# A minibinder for an RloB domain-containing protein

The binder covers a surface made of an exposed strand and the helices on either side of it, with nonpolar side chains in the middle and charged ones around the rim. This surface belongs to an RloB domain-containing protein from Eubacteriales. The 75-residue binder lays one of its own strands along the target's strand and rests a helix beside it.

Target sequence: MEKAKTVELVERALELANKEPQYRIPWIVFDRDQVKDFDDIILAAEKSGVGAGWSNPCFEIWMYAYFGEMPAIWESYTCCDRFADKFEKVTGQKYFKKDKDIYRKLVQYGDEQKAIQIAGRCCRKCVDDGKDKPSEMWPACMVQGLVEEIRLKIQL

Starting binder: MKTTLLLEIEIGGSTIRVKRDEEGYYFINIVIDEDPESSRPFAVVSMDGSSDKSARSPRAQVILELLEEALRERR

Backbone model:
Amino acid sequence: MEKAKTVELVERALELANKEPQYRIPWIVFDRDQVKDFDDIILAAEKSGVGAGWSNPCFEIWMYAYFGEMPAIWESYTCCDRFADKFEKVTGQKYFKKDKDIYRKLVQYGDEQKAIQIAGRCCRKCVDDGKDKPSEMWPACMVQGLVEEIRLKIQL
Amino acid sequence: MKTTLLLEIEIGGSTIRVKRDEEGYYFINIVIDEDPESSRPFAVVSMDGSSDKSARSPRAQVILELLEEALRERR
């Protein structure tokens, strides 16, 4: 069920772009987290002109980078637990997945530009280590591409 | 397909709309300055993965807050 829903992300993004022509470059955002077709979905997005803000093992690895590192974690349970501990150590607050102020806290207690740099270096390290598929690249993400596009096209 | 509008935020001349469909896909749409032909607005599609239809994933929440901040700091 989750596999089938995740595969449909590219189709949903393209449907939106076709239906509302003002959205010329849609993005999908999703996690590795047990997705068997992870690499195929990313390839399909690239072929269709859809941005792919993926995270491996899960989105918490990107949030972790705000605090100055992306630890070598391959599994989502461990990533969420380690992030929750780091978040509490840095902010003095408990991490909740439904926190409506999560981004503001990442920026307040962490560093977004450093997060972008760290995520880029982690991707390059994976490639240098001979990992050529996103499913093999951990810790890694491409959420920083979406963040940079938002900053470039909306803020300026 | 059928979507439910969950949130609409207007900041200056720009609008953020957050929608969710029956299958759990989460859509964050932005229209910048009501001028779609001269700008390249984008939309983010994410799946929450949650059975709680009112829940927002960390992915969706971070993207929403980032868009809000970017629009408020625009110019």
């Amino acid at each position: 069920m989750e596999k089938a829903k995740t595969v449909e992300l590219v189709e949903r993004a393209l449907e939106l772009a076709n239906k509302e022509p003002q959205y010329r470059i849609p993005w999908i955002v999703f996690d590795r987290d047990q997705v068997k077709d992870f690499d195929d979905i990313i390839l399909a997005a690239e072929k269709s002109g859809v941005g792919a803000g993926w995270s491996n093992p899960c989105f918490e690895i990107w949030m972790y980078a705000y605090f100055g590192e992306m630890p070598a974690i391959w599994e989502s349970y461990t990533c969420c637990d380690r992030f929750a501990d780091k978040f509490e150590k840095v902010t003095g607050q408990k991490y909740f997945k439904k926190d409506k102020d999560i981004y503001r806290k990442l920026v307040q207690y962490g560093d977004e530009q450093k997060a972008i740099q760290i995520a880029g270096r982690c991707c390059r390290k994976c490639v240098d280590d001979g990992k050529d598929k996103p499913s093999e690249m951990w810790p890694a993400c491409m959420v920083q591409g979406l963040v940079e596009e938002i900053r470039l096209k909306i803020q300026l | 397909m059928k979507t439910t509008l969950l949130l609409e935020i207007e900041i200056g001349g720009s609008t953020i709309r957050v929608k969710r469909d029956e299958e759990g896909y989460y859509f964050i749409n932005i229209v910048i300055d009501e001028d779609p032909e001269s700008s390249r607005p984008f939309a983010v599609v994410s799946m929450d993965g949650s059975s709680d239809k009112s829940a927002r994933s960390p992915r969706a929440q971070v993207i929403l807050e980032l868009l809000e901040e970017a629009l408020r700091e625009r110019r």

All structures and changes in binding described here come from computation, not experiment. Each design mutates the parent, meaning the best binder so far, and replaces it only by outperforming it.

## Along the binder's helix

What does Pro58Val do near the start of the binder's helix, where proline rests against target Met63 and Lys97? The design is level with the parent in silico and is not kept. Valine still meets Met63 and trades Lys97 for target Ile102, so either compact, nonpolar side chain seems to serve.

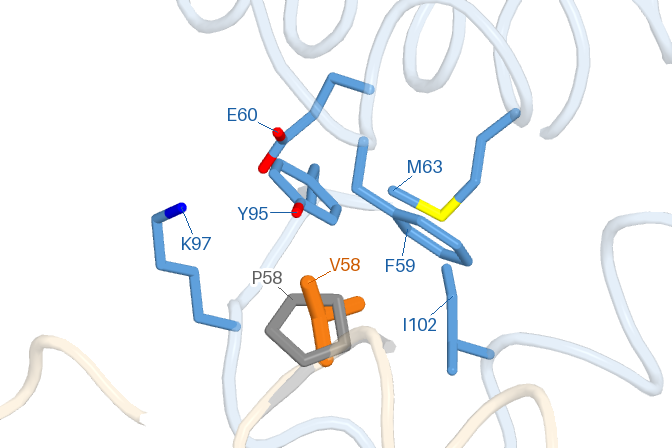
Pro58Val near target Met63, Lys97 and Ile102, with the old side chain gray, the new one orange and target residues blue. Throughout, dashed lines are the polar contacts of just the one model drawn; the text goes by what most predictions agree on, which may be fewer bonds.

Binder Gln61 hydrogen-bonds to the backbone of target Lys100 and lies against Lys100 and Ile102, so how does Gln61Glu fare? It underperforms in silico. Glutamate keeps touching Lys100 but loses the hydrogen bond and Ile102. A likely reason is that glutamine's amide can donate a hydrogen bond to a backbone carbonyl, which a carboxylate cannot.

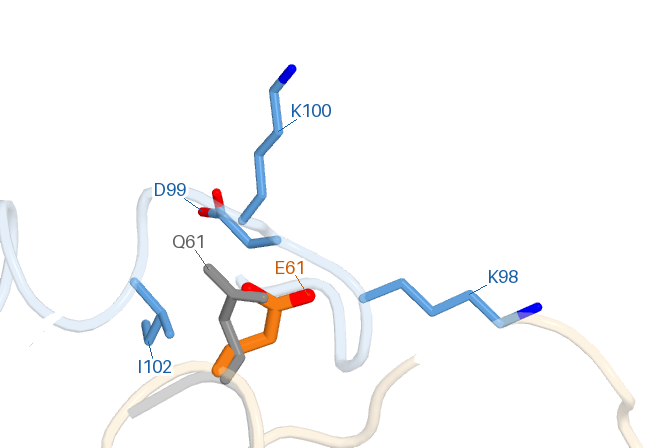
Gln61Glu beside target Lys100 and Ile102.

What follows from Arg74Gln at the helix's far end, where arginine hydrogen-bonds to the backbone of target Ile154 and leans on Ile154 and Gln155? The design underperforms the parent in silico. Glutamine only grazes these residues, perhaps because it lacks arginine's reach.

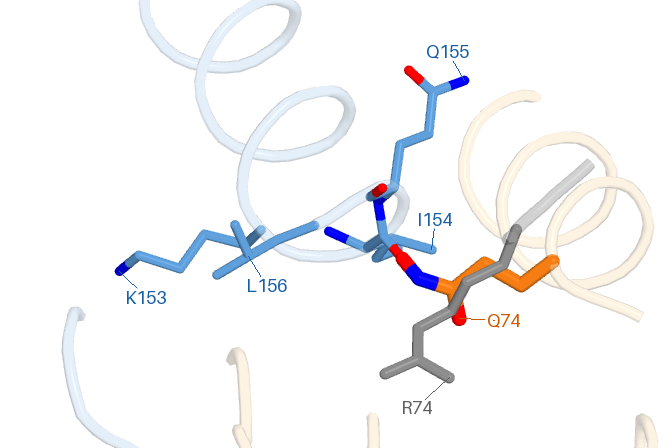
Arg74Gln beside target Ile154 and Gln155.

How about Gln61Phe, which puts an aromatic ring in place of the amide that meets target Lys100 and Ile102? In silico, this design underperforms. The ring lies against target Lys98 and Lys100 but, like glutamate, gives up the backbone hydrogen bond and Ile102. Added bulk apparently cannot replace those contacts.

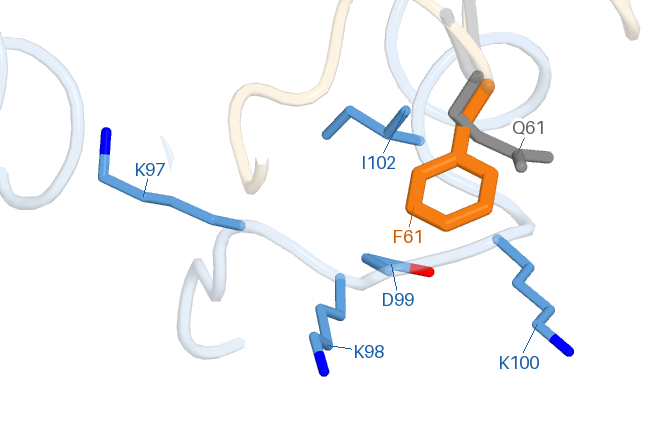
Gln61Phe near target Lys98, Lys100 and Ile102.

Binder Glu73 forms a salt bridge with target Arg151 and a hydrogen bond with Gln155; what does Glu73Ser change? Predicted binding hardly moves, and the parent stays. Serine merely brushes Gln155, suggesting that these polar contacts at the rim contribute little.

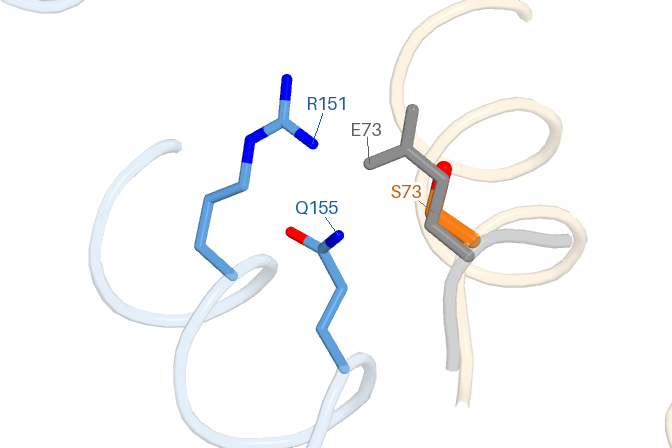
Glu73Ser with target Arg151 and Gln155.

## The sheet and the neighboring helix

What happens when Asn29Glu and Ser46Thr are made together in the binder's sheet? Asn29 touches target Leu16 and Tyr23, while Ser46 hydrogen-bonds to the backbone of target Val29. The pair outperforms in silico and becomes the parent. Glu29 hydrogen-bonds to Tyr23, whereas Thr46 only skims target Leu9 and Val29. The new bond may help, as may threonine's preference for strands, but neither mutation is tested alone.

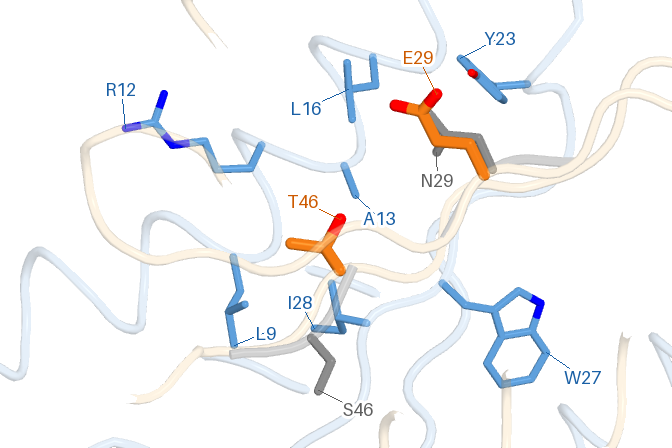
Asn29Glu and Ser46Thr among target Leu9, Leu16, Tyr23 and Trp27.

What is the effect of Glu65Tyr, at a binder helix residue that sits near the like-charged target Asp101 and hydrogen-bonds to the backbone of Ile102, Tyr103 and Arg104? The design underperforms in silico. Tyrosine contacts target Lys100 and Tyr103, but those hydrogen bonds vanish, as does the one from binder Gln61. A carboxylate suits the backbone NH groups at the start of a helix, which probably outweighs any repulsion from Asp101.

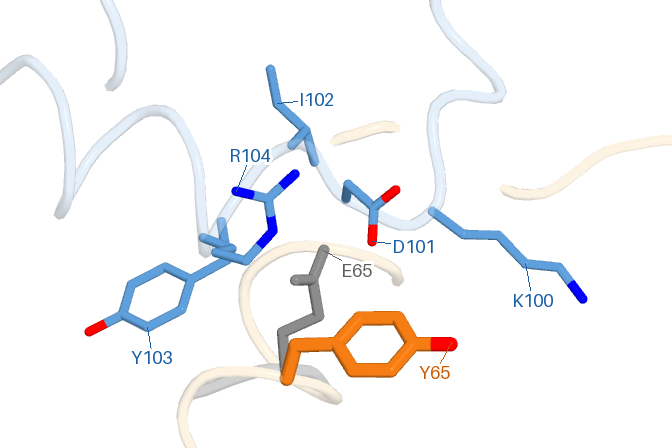
Glu65Tyr beside target Lys100, Asp101, Ile102, Tyr103 and Arg104.

Does Ile32Leu matter, given that this binder strand residue rests on target Ile154? The design ties with the parent in silico and is set aside. Leucine reaches Ile154 too, so the branching of the side chain seems unimportant here.

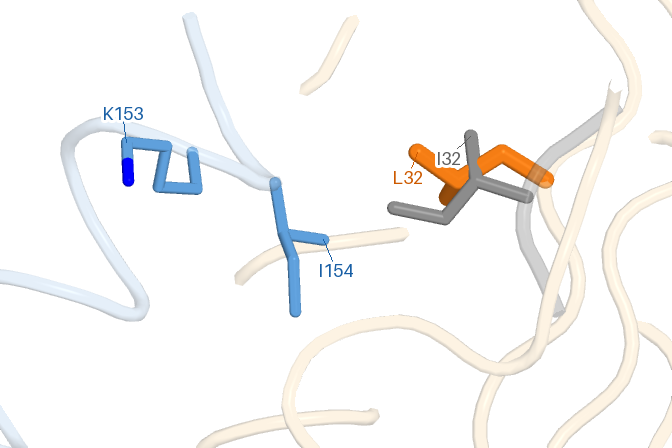
Ile32Leu near target Lys153 and Ile154.

## The helix ends and a binder loop

How does the binder take Arg59Leu with Arg75Ala? Arg59 lies on target Val29 and Phe59 and forms a salt bridge with Asp31, while the terminal Arg75 just brushes target Gln155. Together the mutations underperform in silico. Leu59 keeps the nonpolar contacts and adds target Phe30 but has no salt bridge, and Ala75 makes no lasting contact. Leucine may be a poor neighbor for charged Asp31, though the two effects cannot be separated.

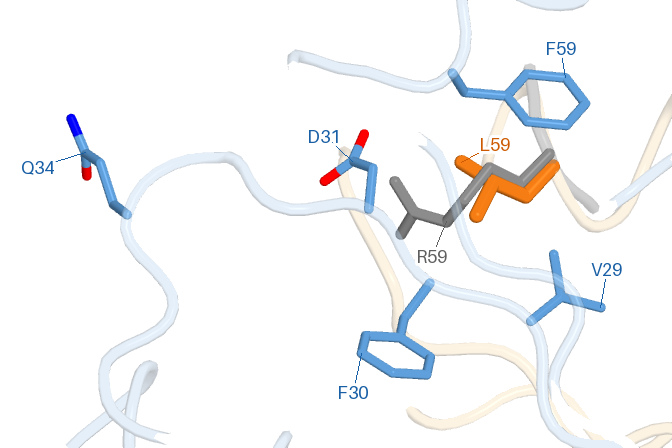
Arg59Leu among target Val29, Phe30, Asp31 and Phe59.

What comes of Ser39Ile, in a binder loop where serine has no steady contact with the target? It underperforms the parent in silico. Isoleucine finds no partner either, so its own contacts do not explain the result. Nearby, binder Pro41 and Phe42 lose touch with target Gln22 and Lys153, respectively, which could reflect a disturbed loop.

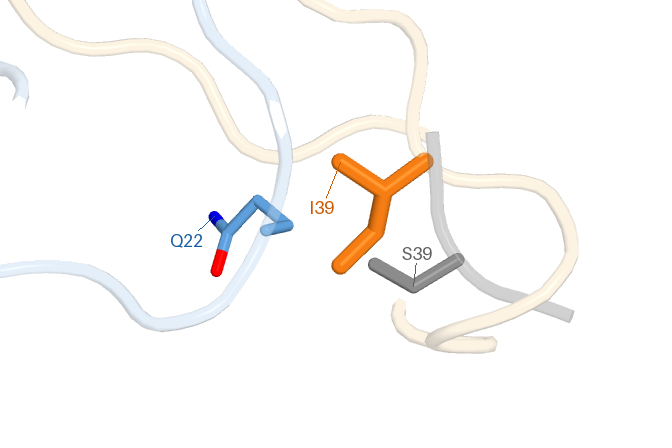
Ser39Ile near target Gln22.

And if Arg59Leu is paired with Leu66Ile? Besides Arg59's contacts with target Val29, Phe59 and Asp31, this involves a binder leucine nestled against target Tyr103, Val147 and Ile150. The design underperforms by a wide margin in silico, and its placement on the target is too uncertain to read contacts from. The drop exceeds that of the earlier Arg59Leu design, casting suspicion on isoleucine, whose branching near the backbone may fit this helix site badly. Leu66Ile is not tested alone, however.

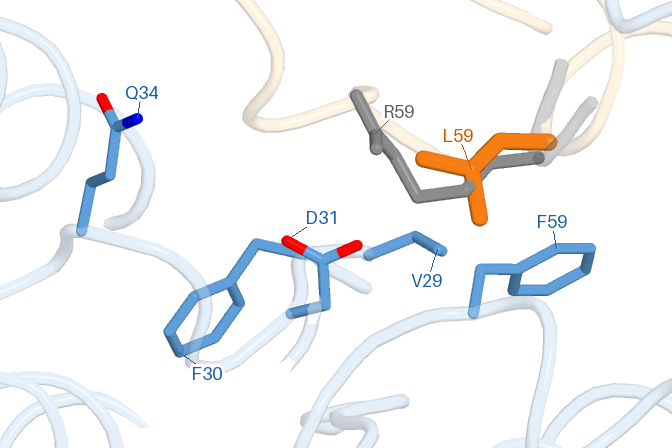
Arg59Leu with target Val29, Asp31 and Phe59.

What if Arg59Asp and Glu73Arg reverse the charges of the binder residues that pair with target Asp31 and Arg151? The design matches the parent in silico and is not carried forward. Asp59 still touches target Val29 and Phe59, while Arg73 sits near the like-charged Arg151. Both salt bridges are gone, so neither seems essential, although new contacts elsewhere, such as binder Val44 with target Leu146, may compensate.

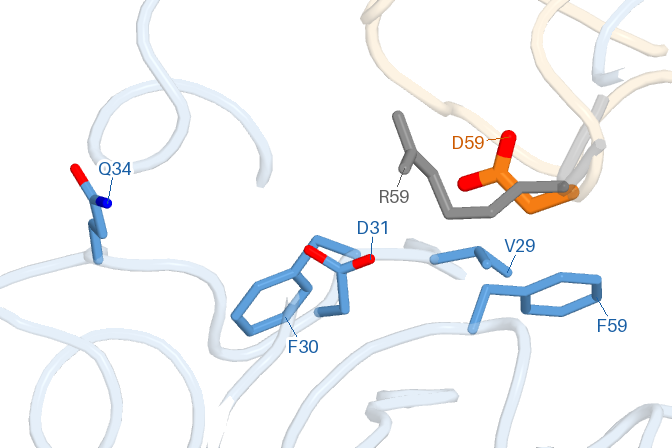
Arg59Asp near target Val29, Asp31 and Phe59.

## The strand pairing and its surroundings

How does Ala43Pro fare in the binder's pairing strand, where the parent's alanine only grazes target Tyr23, Ile25, Pro26 and Trp27? It outperforms in silico and becomes the parent. Proline settles against target Trp27, Glu149 and Lys153. Binder Glu29 gains a salt bridge with target Arg24, and binder Arg40 reaches Leu156, while Arg59 loses its bridge to Asp31. The ring plausibly fills space that alanine leaves empty and steadies the strand.

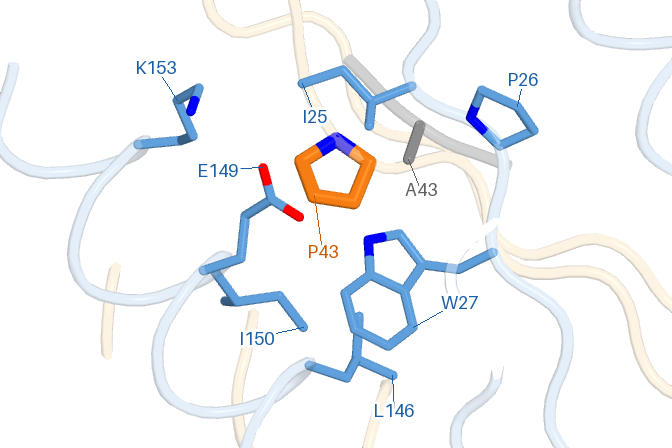
Ala43Pro among target Trp27, Glu149 and Lys153.

What does Glu29Pro do in the adjacent binder strand, where glutamate now pairs with target Arg24? In silico, it underperforms heavily. The binder shifts on the target, and proline lies against target Leu16 and Tyr23 with no salt bridge. Proline also lacks the backbone NH that asparagine and glutamate offer, so it may disrupt the binder's own sheet.

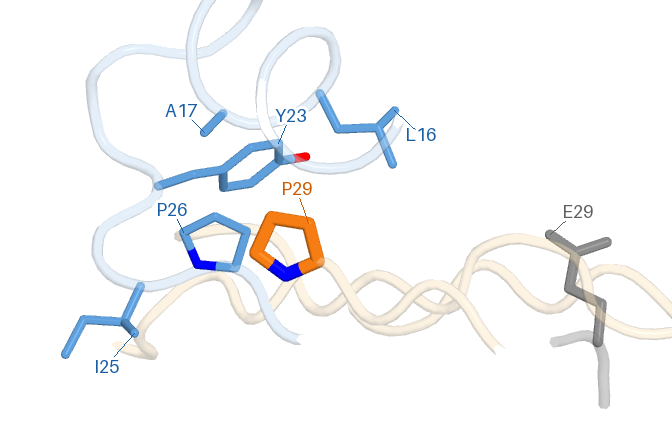
Glu29Pro near target Leu16 and Tyr23, with the old binder laid onto the new pose.

Binder Phe42 makes backbone hydrogen bonds with target Tyr23 and Ile25 and presses on Ile150, Lys153 and Ile154, so what does Phe42Leu bring? The design is on a par with the parent in silico and is not adopted. Leucine keeps the backbone bonds and the Lys153 contact, while binder Ile30 picks up Ile154. The strand pairing may matter more here than the ring.

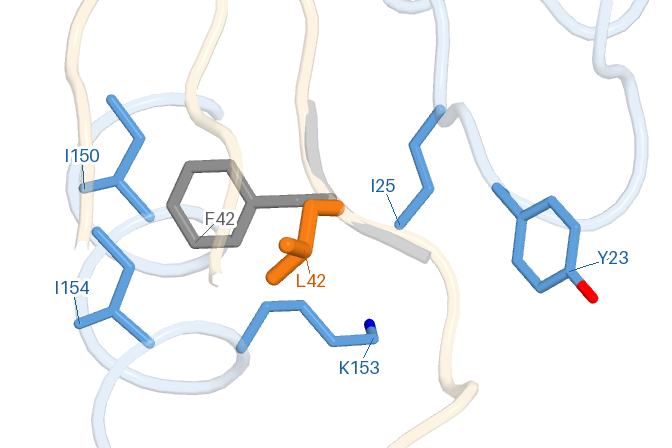
Phe42Leu among target Tyr23, Ile25, Ile150, Lys153 and Ile154.

What about Ala55Ile, in the loop before the binder's helix, where alanine lightly touches target Lys98? Predicted binding is essentially unchanged, so the parent stands. Isoleucine makes no persistent contact, and its extra bulk appears to go unused.

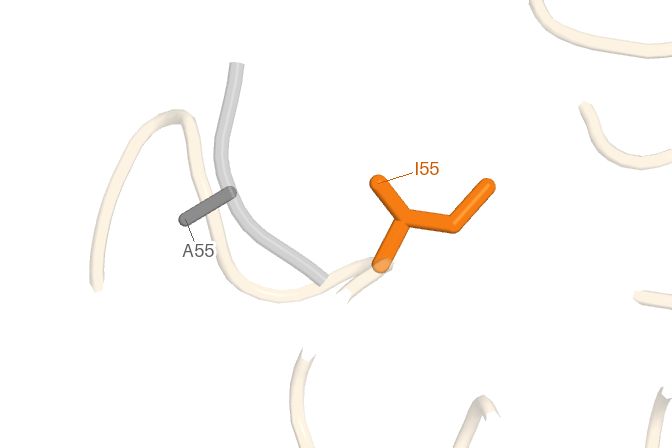
Ala55Ile, with the old binder laid onto the new pose and no target residue close enough to be drawn.

## What the target asks of a binder

The best design carries Asn29Glu, Ala43Pro and Ser46Thr. It far outperforms the starting binder in silico, and its interface is modelled with confidence.

Final binder: MKTTLLLEIEIGGSTIRVKRDEEGYYFIEIVIDEDPESSRPFPVVTMDGSSDKSARSPRAQVILELLEEALRERR

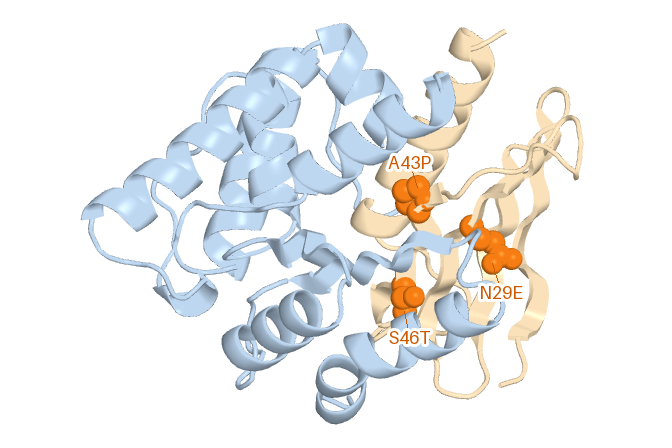
The final complex, with the target pale blue, the binder pale orange and the side chains that differ from the start as orange spheres.

The predictions favor a binder strand whose backbone, at Phe42, Val44 and Thr46, pairs with target Tyr23, Ile25, Trp27 and Val29. Proline suits binder position 43, against target Trp27, and glutamate suits position 29, near target Arg24.

In the helix, they favor keeping nonpolar Val62, Ile63, Leu66 and Leu67 over target Phe59, Tyr103, Leu146 and Ile150, though only Leu66 among these is mutated. They also favor polar side chains that can reach the target's backbone: an amide at binder position 61, a carboxylate at 65 and a long arginine at 74. Binder positions 32, 42, 55, 58 and 73 tolerate the replacements tried.

The predictions argue against aromatic rings at binder positions 61 and 65, glutamate at 61, glutamine at 74, proline at 29 and isoleucine at 39. Leucine at 59 and isoleucine at 66 also look unfavorable, but that evidence comes only from paired mutations.